The starting design is an antibody Fv that sits against a thioredoxin domain-containing protein, mainly through its CDR-H3 loop.

Target: MIYLFGADWCANCKLVKPMLANVDYKYIDVDSDEGIALTAKYAIRGLPTMINVETTDRFTGVPKNVAELKQKMGI

Starting design: VH: QVQLVQSGAEVKKPGASVKVSCKASGYNTDYAAFSWVRQAPGQGIEWMGWILLSKGKTNYAQKVQGRVTMTTDRSTSTAYMDLRSLRSDDTAVYYCARSYLFEVGGKYYLTGFDVWGQGTTVTVSS VL: DVVMTQSPLSLPVTLGQPASISCRSSQSRLYSDGSISVNWFQQRPGQSPRRLIYKESYRSSGVPDRFSGSGSGTDFTLKISRVEAEDVGFYYCMQSLRYPPTFGGGTKVEIK

Predicted complex (target, then binder):
Amino acid sequence: MIYLFGADWCANCKLVKPMLANVDYKYIDVDSDEGIALTAKYAIRGLPTMINVETTDRFTGVPKNVAELKQKMGI
Amino acid sequence: QVQLVQSGAEVKKPGASVKVSCKASGYNTDYAAFSWVRQAPGQGIEWMGWILLSKGKTNYAQKVQGRVTMTTDRSTSTAYMDLRSLRSDDTAVYYCARSYLFEVGGKYYLTGFDVWGQGTTVTVSS
Amino acid sequence: DVVMTQSPLSLPVTLGQPASISCRSSQSRLYSDGSISVNWFQQRPGQSPRRLIYKESYRSSGVPDRFSGSGSGTDFTLKISRVEAEDVGFYYCMQSLRYPPTFGGGTKVEIK
């Protein structure tokens, strides 16, 4: 399971969503009450941030392509 | 339970300084940001600045730039706001509020304001 | 700075009746994709502010469903579907996406 931390006001977050089209992920809105709690739990400082919650692999920013995304996230 | 507990009321003379504390508890504060705001009697709410607990990084509102210093004590999860050269129009209730800072493309974005301290009344009078 | 203008400044209401508070921003587009982050706060007499609504329309945890928010562009509304005695106080809108964060001037809700 991949968590994608983002916000509606985060333009770079929109660039990552299509790269996850064929990946099972949960979008975490950092403006929501759930998102605030998870941001603290996973120490999120930059957006977008993806975390594989099973392997702890993480990436902040926009990957170059889907291949890099999969490599960085261990998928 | 998540709490922000502020120091007690202060009475000061013009030209003095005041230092208000805000202690966080009940959540992970490692990357906590705190905003300071104030509310003069019978008036609206004015943002004064933020501080990032882990790094001590600050950003001050232009109106108080040069008179305010915000600091942190990470070991006690406490943020401080020191306002110098007090004037009578600094009389207000001062609040800290939980905030979050996110970096996107090298810029900081401020969110949160979801938990507020109880307020600290500062009275500046002759 | 983005100016947030609230109306009315004073809103006397009858218990059990609806109340509506308007907030208008001085800028029509607050961020590059048209997203707007307008929050609403309640300040009961003698208390600190409490966030009611974030992102225009989402209720914060523990906020009764009689509170709702809406809006887009520069025009935003907080509604109380059925005013209760505990709803007396001041209400503020706020934006924080355009630096610095700015608050509306407030609306006093009181029972007539």
């Amino acid at each position: 399971m991949i968590y994608l931390f983002g916000a509606d006001w985060c333009a770079n977050c929109k660039l990552v969503k299509p790269m996850l089209a064929n990946v099972d992920y949960k979008y975490i809105d950092v403006d929501s009450d759930e998102g605030i709690a998870l941001t603290a739990k996973y120490a999120i400082r930059g957006l977008p941030t993806m975390i594989n919650v099973e392997t702890t692999d993480r990436f902040t920013g926009v990957p170059k392509n889907v291949a890099e995304l999969k490599q960085k996230m261990g998928i | 339970q998540v709490q922000l507990v502020q120091s007690g009321a202060e009475v000061k003379k013009p030209g003095a300084s005041v230092k208000v504390s805000c202690k966080a508890s009940g959540y992970n504060t490692d990357y906590a940001a705190f905003s300071w705001v104030r509310q003069a009697p019978g008036q609206g709410i004015e943002w004064m600045g933020w501080i990032l607990l882990s790094k001590g990084k600050t950003n001050y509102a232009q109106k108080v730039q040069g008179r305010v210093t915000m600091t942190t004590d990470r070991s006690t999860s406490t943020a401080y706001m020191d306002l110098r050269s007090l004037r009578s129009d600094d009389t207000a209730v001062y609040y800290c509020a939980r905030s979050y800072l996110f970096e996107v493309g090298g810029k900081y974005y401020l969110t949160g304001f979801d938990v507020w301290g109880q307020g600290t009344t500062v009275t500046v009078s002759s | 700075d983005v100016v947030m203008t609230q109306s009315p400044l004073s809103l006397p209401v009858t218990l059990g009746q609806p109340a509506s508070i308007s907030c208008r921003s001085s800028q029509s587009r607050l961020y590059s994709d048209g997203s707007i982050s307008v929050n609403w706060f309640q300040q009961r007499p003698g208390q600190s502010p409490r966030r009611l609504i974030y992102k225009e329309s989402y209720r914060s945890s523990g906020v009764p469903d009689r509170f709702s928010g809406s809006g887009s562009g520069t025009d935003f509304t907080l509604k109380i579907s059925r005013v209760e005695a505990e709803d007396v106080g001041f209400y503020y809108c706020m934006q924080s996406l355009r630096y610095p964060p700015t608050f509306g001037g407030g609306t006093k809700v009181e029972i007539k």

All structures here are models, so read every effect on binding as a prediction rather than a measurement. Residues are numbered sequentially along each chain, not by an antibody scheme.

VH Phe102 nestles among target Trp9, Val30, Thr39 and Leu47, while VH Tyr109, VH Thr111 and VL Leu97 also lean on Trp9. Nearby, VL Lys55 forms salt bridges with target Asp8 and Asp29, and VL Arg51 pairs with target Asp33.

## Design 1: VH 55 and 103

Glycine in place of VH Lys55 (CDR-H2), with tyrosine in place of VH Glu103 (CDR-H3), is predicted to be deleterious. Glycine removes a positive charge near target Arg45, and tyrosine keeps the backbone hydrogen bonds to target Arg45 and Leu47. These contacts don't explain the loss.

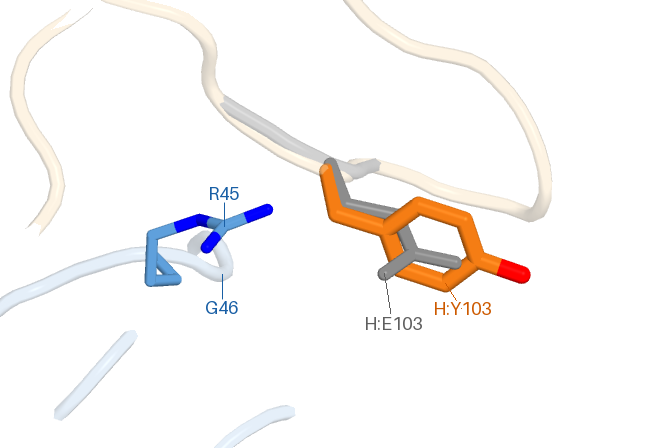
Tyrosine in place of VH Glu103 beside target Arg45 and Gly46, with the old side chain gray, the new one orange and the target blue. Only one of the repeated predictions is pictured each time, with dashes for its possible hydrogen bonds; some don't hold up in repeat predictions, and the text doesn't count them.

## Design 2: VH 102 and VL 35

This design has serine in place of VH Phe102 (CDR-H3) and threonine in place of VL Ser35 (CDR-L1). The predicted effect is strongly deleterious, with no reliable binding position. Ser35 only grazed target Trp9, so the likelier cause is trading a well-packed ring for a small polar group.

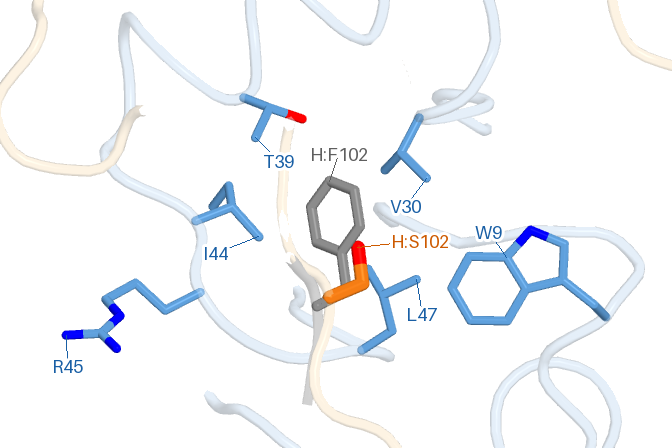
Serine in place of VH Phe102, with target Trp9, Val30, Thr39 and Leu47.

## Design 3: VH 102

Leucine in place of VH Phe102, on its own, is predicted to be strongly deleterious. The Fv can no longer be placed with confidence. Leucine is hydrophobic too, so the site between target Trp9 and Leu47 probably needs phenylalanine's size and flat shape.

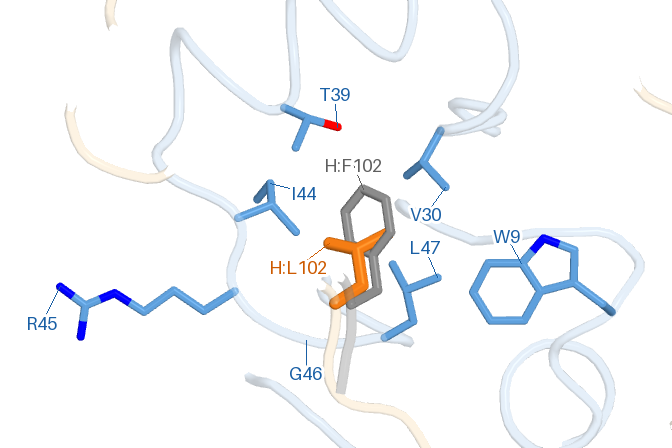
Leucine in place of VH Phe102, with target Trp9, Val30, Thr39 and Leu47.

## Design 4: VH 102 and VL 31

With leucine in place of both VH Phe102 and VL Tyr31 (CDR-L1), the prediction is strongly deleterious. Tyr31 had only a faint contact with target Trp9. The pose is again uncertain, as it was with Leu102 alone.

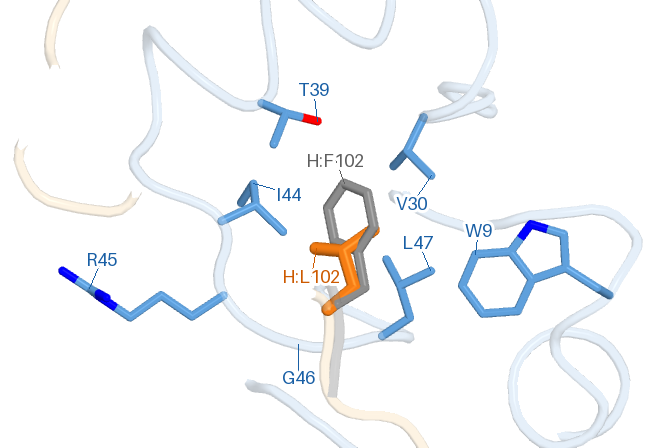
Leucine in place of VH Phe102, near target Trp9, Ile44 and Leu47.

## Design 5: VH 100 and VL 54

Isoleucine in place of VH Tyr100 (CDR-H3) and aspartate in place of VL Tyr54 (framework) are together predicted to be strongly deleterious. The tyrosines rested on target Ile36 and on target Asp31 and Ser32, respectively; now no dependable pose emerges. Aspartate may be repelled by this acidic stretch, though either mutation could be responsible.

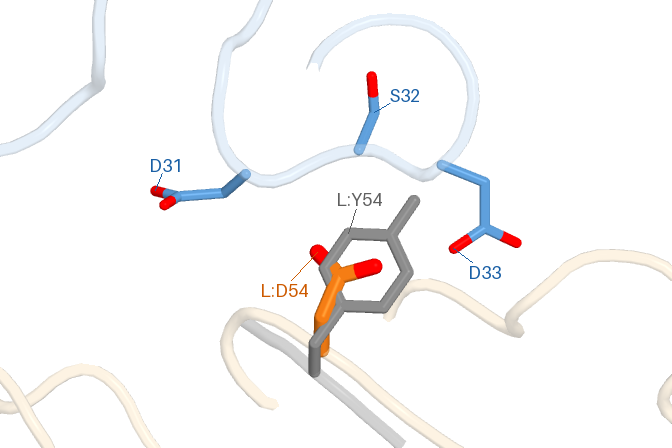
Aspartate in place of VL Tyr54, with target Asp31, Ser32 and Asp33.

## Design 6: VH 102 and VL 97

Leucine in place of VH Phe102 comes with isoleucine in place of VL Leu97 (CDR-L3), and the predicted result is strongly deleterious. Both original residues lay against target Trp9. Leu102 alone unsettles the pose, so we learn little about Ile97.

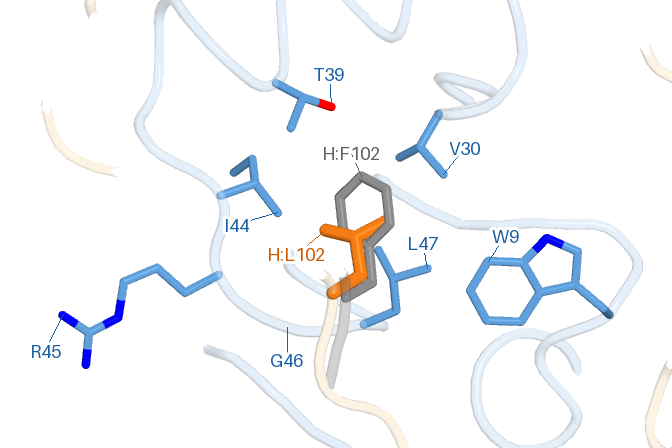
Leucine in place of VH Phe102, among target Trp9, Val30 and Leu47.

## Design 7: VL 32

Asparagine in place of VL Ser32 (CDR-L1) is predicted to be neutral. Serine brushed target Ala11 and asparagine makes no lasting contact, suggesting a peripheral position. The starting design remains the current lead.

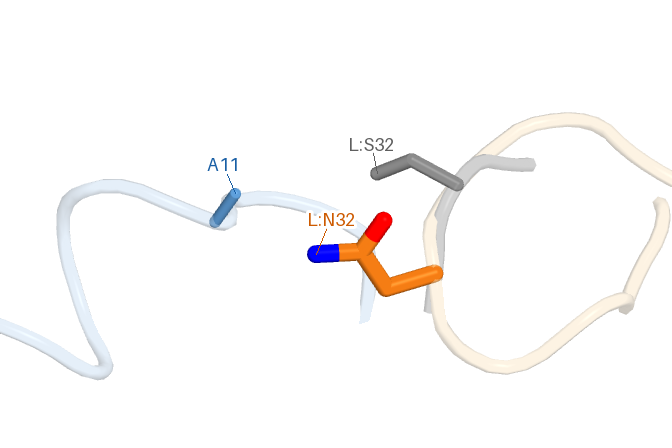
Asparagine in place of VL Ser32, with target Ala11.

## Design 8: VH 104

Alanine in place of VH Val104 (CDR-H3) is predicted to be beneficial, and this becomes the current lead. Valine lay against target Cys10 and Leu47. Alanine keeps the Leu47 contact, and VH Phe102 now reaches target Arg45. A smaller side chain may let the loop settle more comfortably.

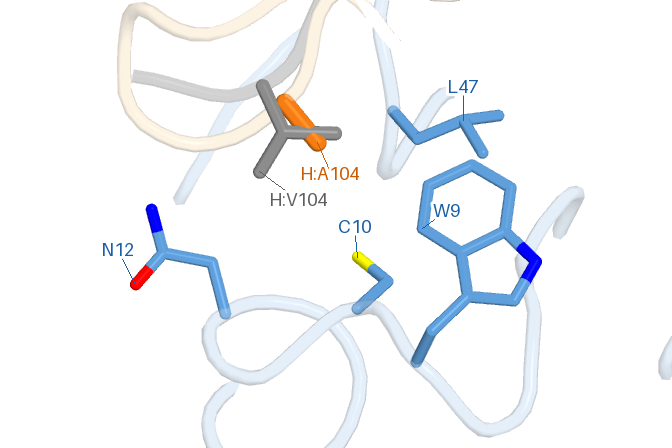
Alanine in place of VH Val104, with target Trp9, Cys10, Asn12 and Leu47.

## Design 9: VH 104

For phenylalanine in place of VH Ala104, the prediction is strongly deleterious. The model loses its well-defined pose, probably because a ring cannot fit where a methyl group met target Leu47.

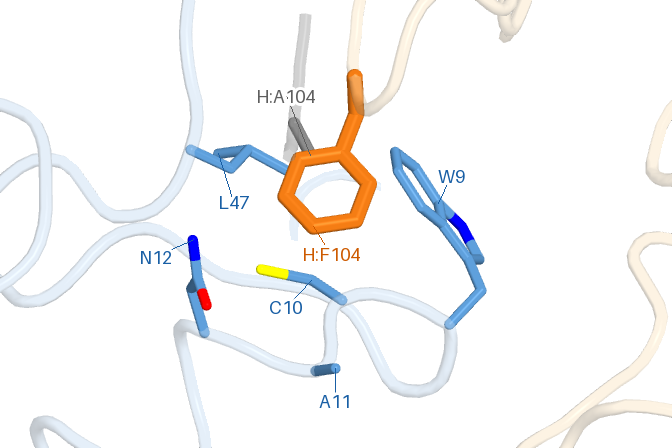
Phenylalanine in place of VH Ala104, with target Trp9, Cys10, Asn12 and Leu47.

## Design 10: VH 28 and VL 97

Leucine in place of VH Asn28 (CDR-H1), plus asparagine in place of VL Leu97, is predicted to be deleterious. Neither residue at 28 engages the target steadily. Polar Asn97 only skims target Trp9, and VL Tyr31 loses its packing there. That loss of cover may outweigh new CDR-H1 contacts with target Thr39 and Ala40.

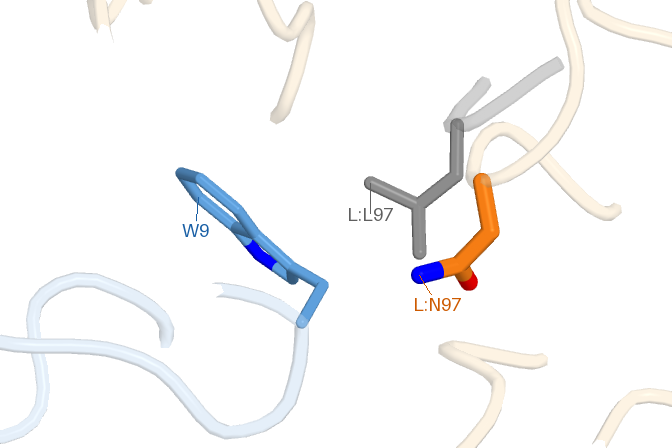
Asparagine in place of VL Leu97, with target Trp9.

## Design 11: VH 100 and 112

Phenylalanine in place of VH Tyr100 and alanine in place of VH Gly112, both in CDR-H3, are predicted to be beneficial. Both carry into the current lead. Without the hydroxyl, the ring extends its contact from target Ile36 to Thr39 and Ala40, while alanine adds a methyl against Ile36. VH Asn28 also gains a hydrogen bond to the target's Ala40 backbone. Closer nonpolar packing along this helix is a plausible reason, though credit can't be divided.

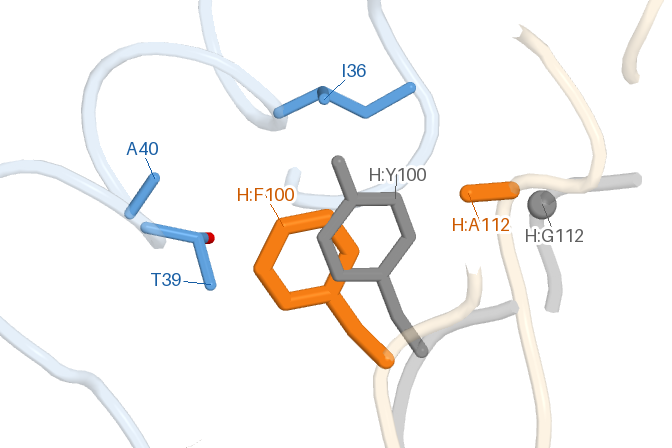
Phenylalanine in place of VH Tyr100 and alanine in place of VH Gly112, with target Ile36, Thr39 and Ala40.

## Design 12: VH 55 and 101

Glutamate in place of both VH Lys55 and VH Leu101 (CDR-H3) comes out neutral in the prediction, leaving the current lead unchanged. Glu55 turns a like-charge encounter with target Arg45 into a salt bridge, while position 101 still only grazes that arginine. Exposed salt bridges often add little, and VH Tyr27 loses contact with target Ala40.

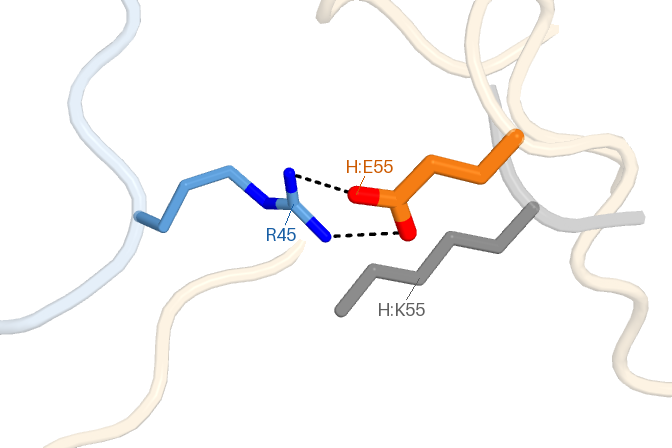
Glutamate in place of VH Lys55, with target Arg45.

## Design 13: VH 54 and 103

Tyrosine in place of VH Ser54 (CDR-H2), with aspartate in place of VH Glu103, is predicted to be beneficial, and the pair joins the current lead. Tyrosine lightly touches target Arg45, where serine made no stable contact. Aspartate preserves the backbone hydrogen bonds to target Arg45 and Leu47, and VH Thr111 regains its packing against target Trp9. These modest shifts don't reveal which mutation matters.

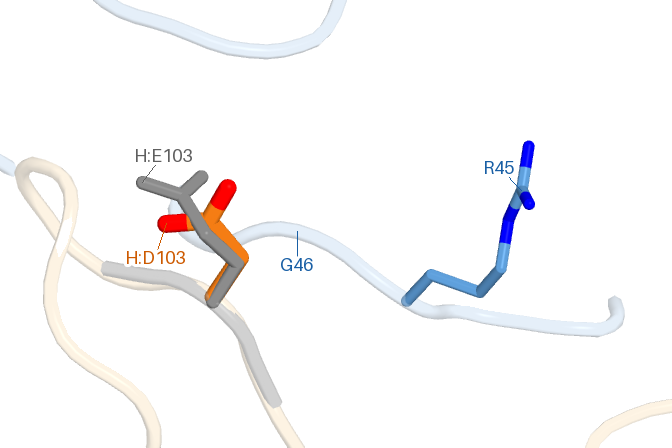
Aspartate in place of VH Glu103, with target Arg45 and Gly46.

## Design 14: VH 100 and 102

Arginine in place of VH Phe100 and tryptophan in place of VH Phe102 give a strongly deleterious prediction. Arginine hydrogen-bonds to target Thr39 and the Val30 backbone, and tryptophan keeps the old contacts while adding target Arg45. However, VH Ala112 and Asp114 come off target Ile36, and VH Asn28 loses its hydrogen bond. The extra bulk or charge may disrupt the fit against the helix.

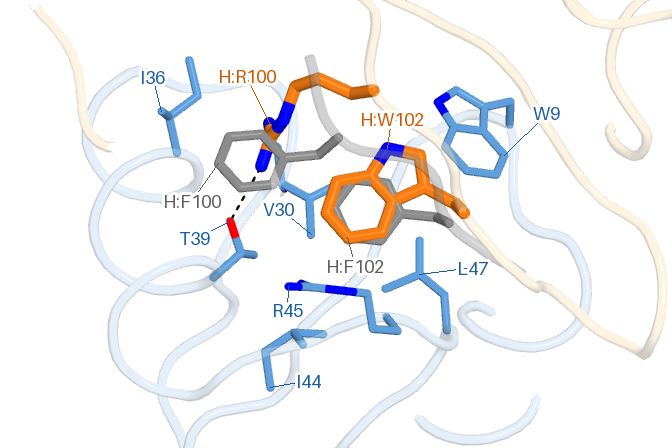
Arginine in place of VH Phe100 and tryptophan in place of VH Phe102, with target Trp9, Val30, Ile36, Thr39 and Leu47.

## Design 15: VH 54 and 104

Isoleucine in place of VH Tyr54, with serine in place of VH Ala104, is predicted to be deleterious. Position 54 loses its touch on target Arg45. Serine, like alanine in the current lead, just brushes target Trp9, Cys10 and Leu47, and VL Tyr31 replaces VH Thr111 against Trp9. The contacts offer no clear cause.

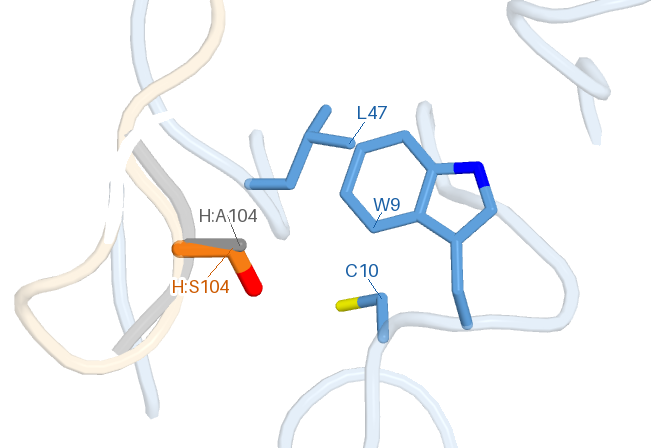
Serine in place of VH Ala104, with target Trp9, Cys10 and Leu47.

## Design 16: VH 103 and 104

The prediction is deleterious for methionine in place of VH Asp103 and lysine in place of VH Ala104. The backbone hydrogen bonds to target Arg45 and Leu47 disappear, lysine only grazes target Ala11, and VH Phe102 shifts from target Thr39 toward Gly46. The longer side chains probably displace the loop tip.

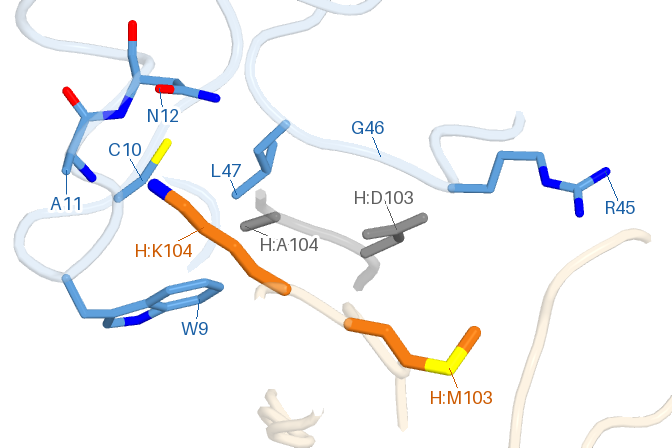
Methionine in place of VH Asp103 and lysine in place of VH Ala104, with target Ala11, Arg45, Gly46 and Leu47.

## Design 17: VL 33 and 60

Phenylalanine in place of VL Asp33 (CDR-L1) and aspartate in place of VL Ser60 (CDR-L2) are predicted to be neutral, and are not kept. Position 33 gives up a faint contact with target Lys14. Asp60 presses against target Asp33 despite their like charges; that target residue loses its salt bridge to VL Arg51 but gains a hydrogen bond from VL Ser61. The changes may cancel out.

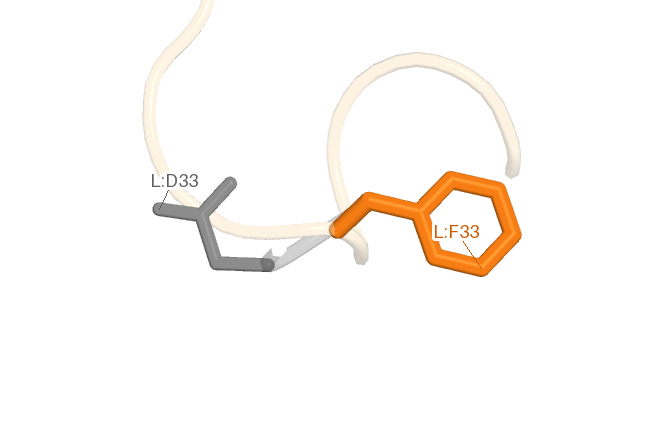
Phenylalanine in place of VL Asp33, with no target residue close enough to draw.

## What this target wants

Design 13 is the best overall, and is predicted to be far better than the start. It carries Tyr54, Phe100, Asp103, Ala104 and Ala112, all in VH.

Final design: VH: QVQLVQSGAEVKKPGASVKVSCKASGYNTDYAAFSWVRQAPGQGIEWMGWILLYKGKTNYAQKVQGRVTMTTDRSTSTAYMDLRSLRSDDTAVYYCARSFLFDAGGKYYLTAFDVWGQGTTVTVSS VL: DVVMTQSPLSLPVTLGQPASISCRSSQSRLYSDGSISVNWFQQRPGQSPRRLIYKESYRSSGVPDRFSGSGSGTDFTLKISRVEAEDVGFYYCMQSLRYPPTFGGGTKVEIK

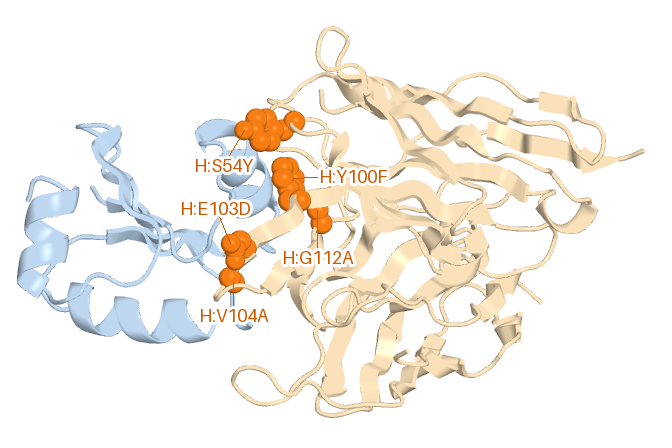
The final complex, with the target pale blue, the Fv pale orange and the changed side chains as orange spheres.

The predictions favor phenylalanine at VH 102, between target Trp9, Val30, Thr39, Ile44 and Leu47, with nonpolar VH Phe100 and Ala112 against the target helix at Ile36. They favor alanine at VH 104 and a loop tip that keeps the backbone hydrogen bonds from VH 103; the best model pairs aspartate there with VH Tyr54. That model also retains hydrophobic VL Leu97 on target Trp9, and VL Arg51, Tyr54 and Lys55 along the target's acidic patch.

The predictions argue against shrinking VH Phe102, adding bulk at VH 104, or combining arginine and tryptophan at VH 100 and 102. Here, a good fit for CDR-H3 appears to matter more than an extra salt bridge or hydrogen bond.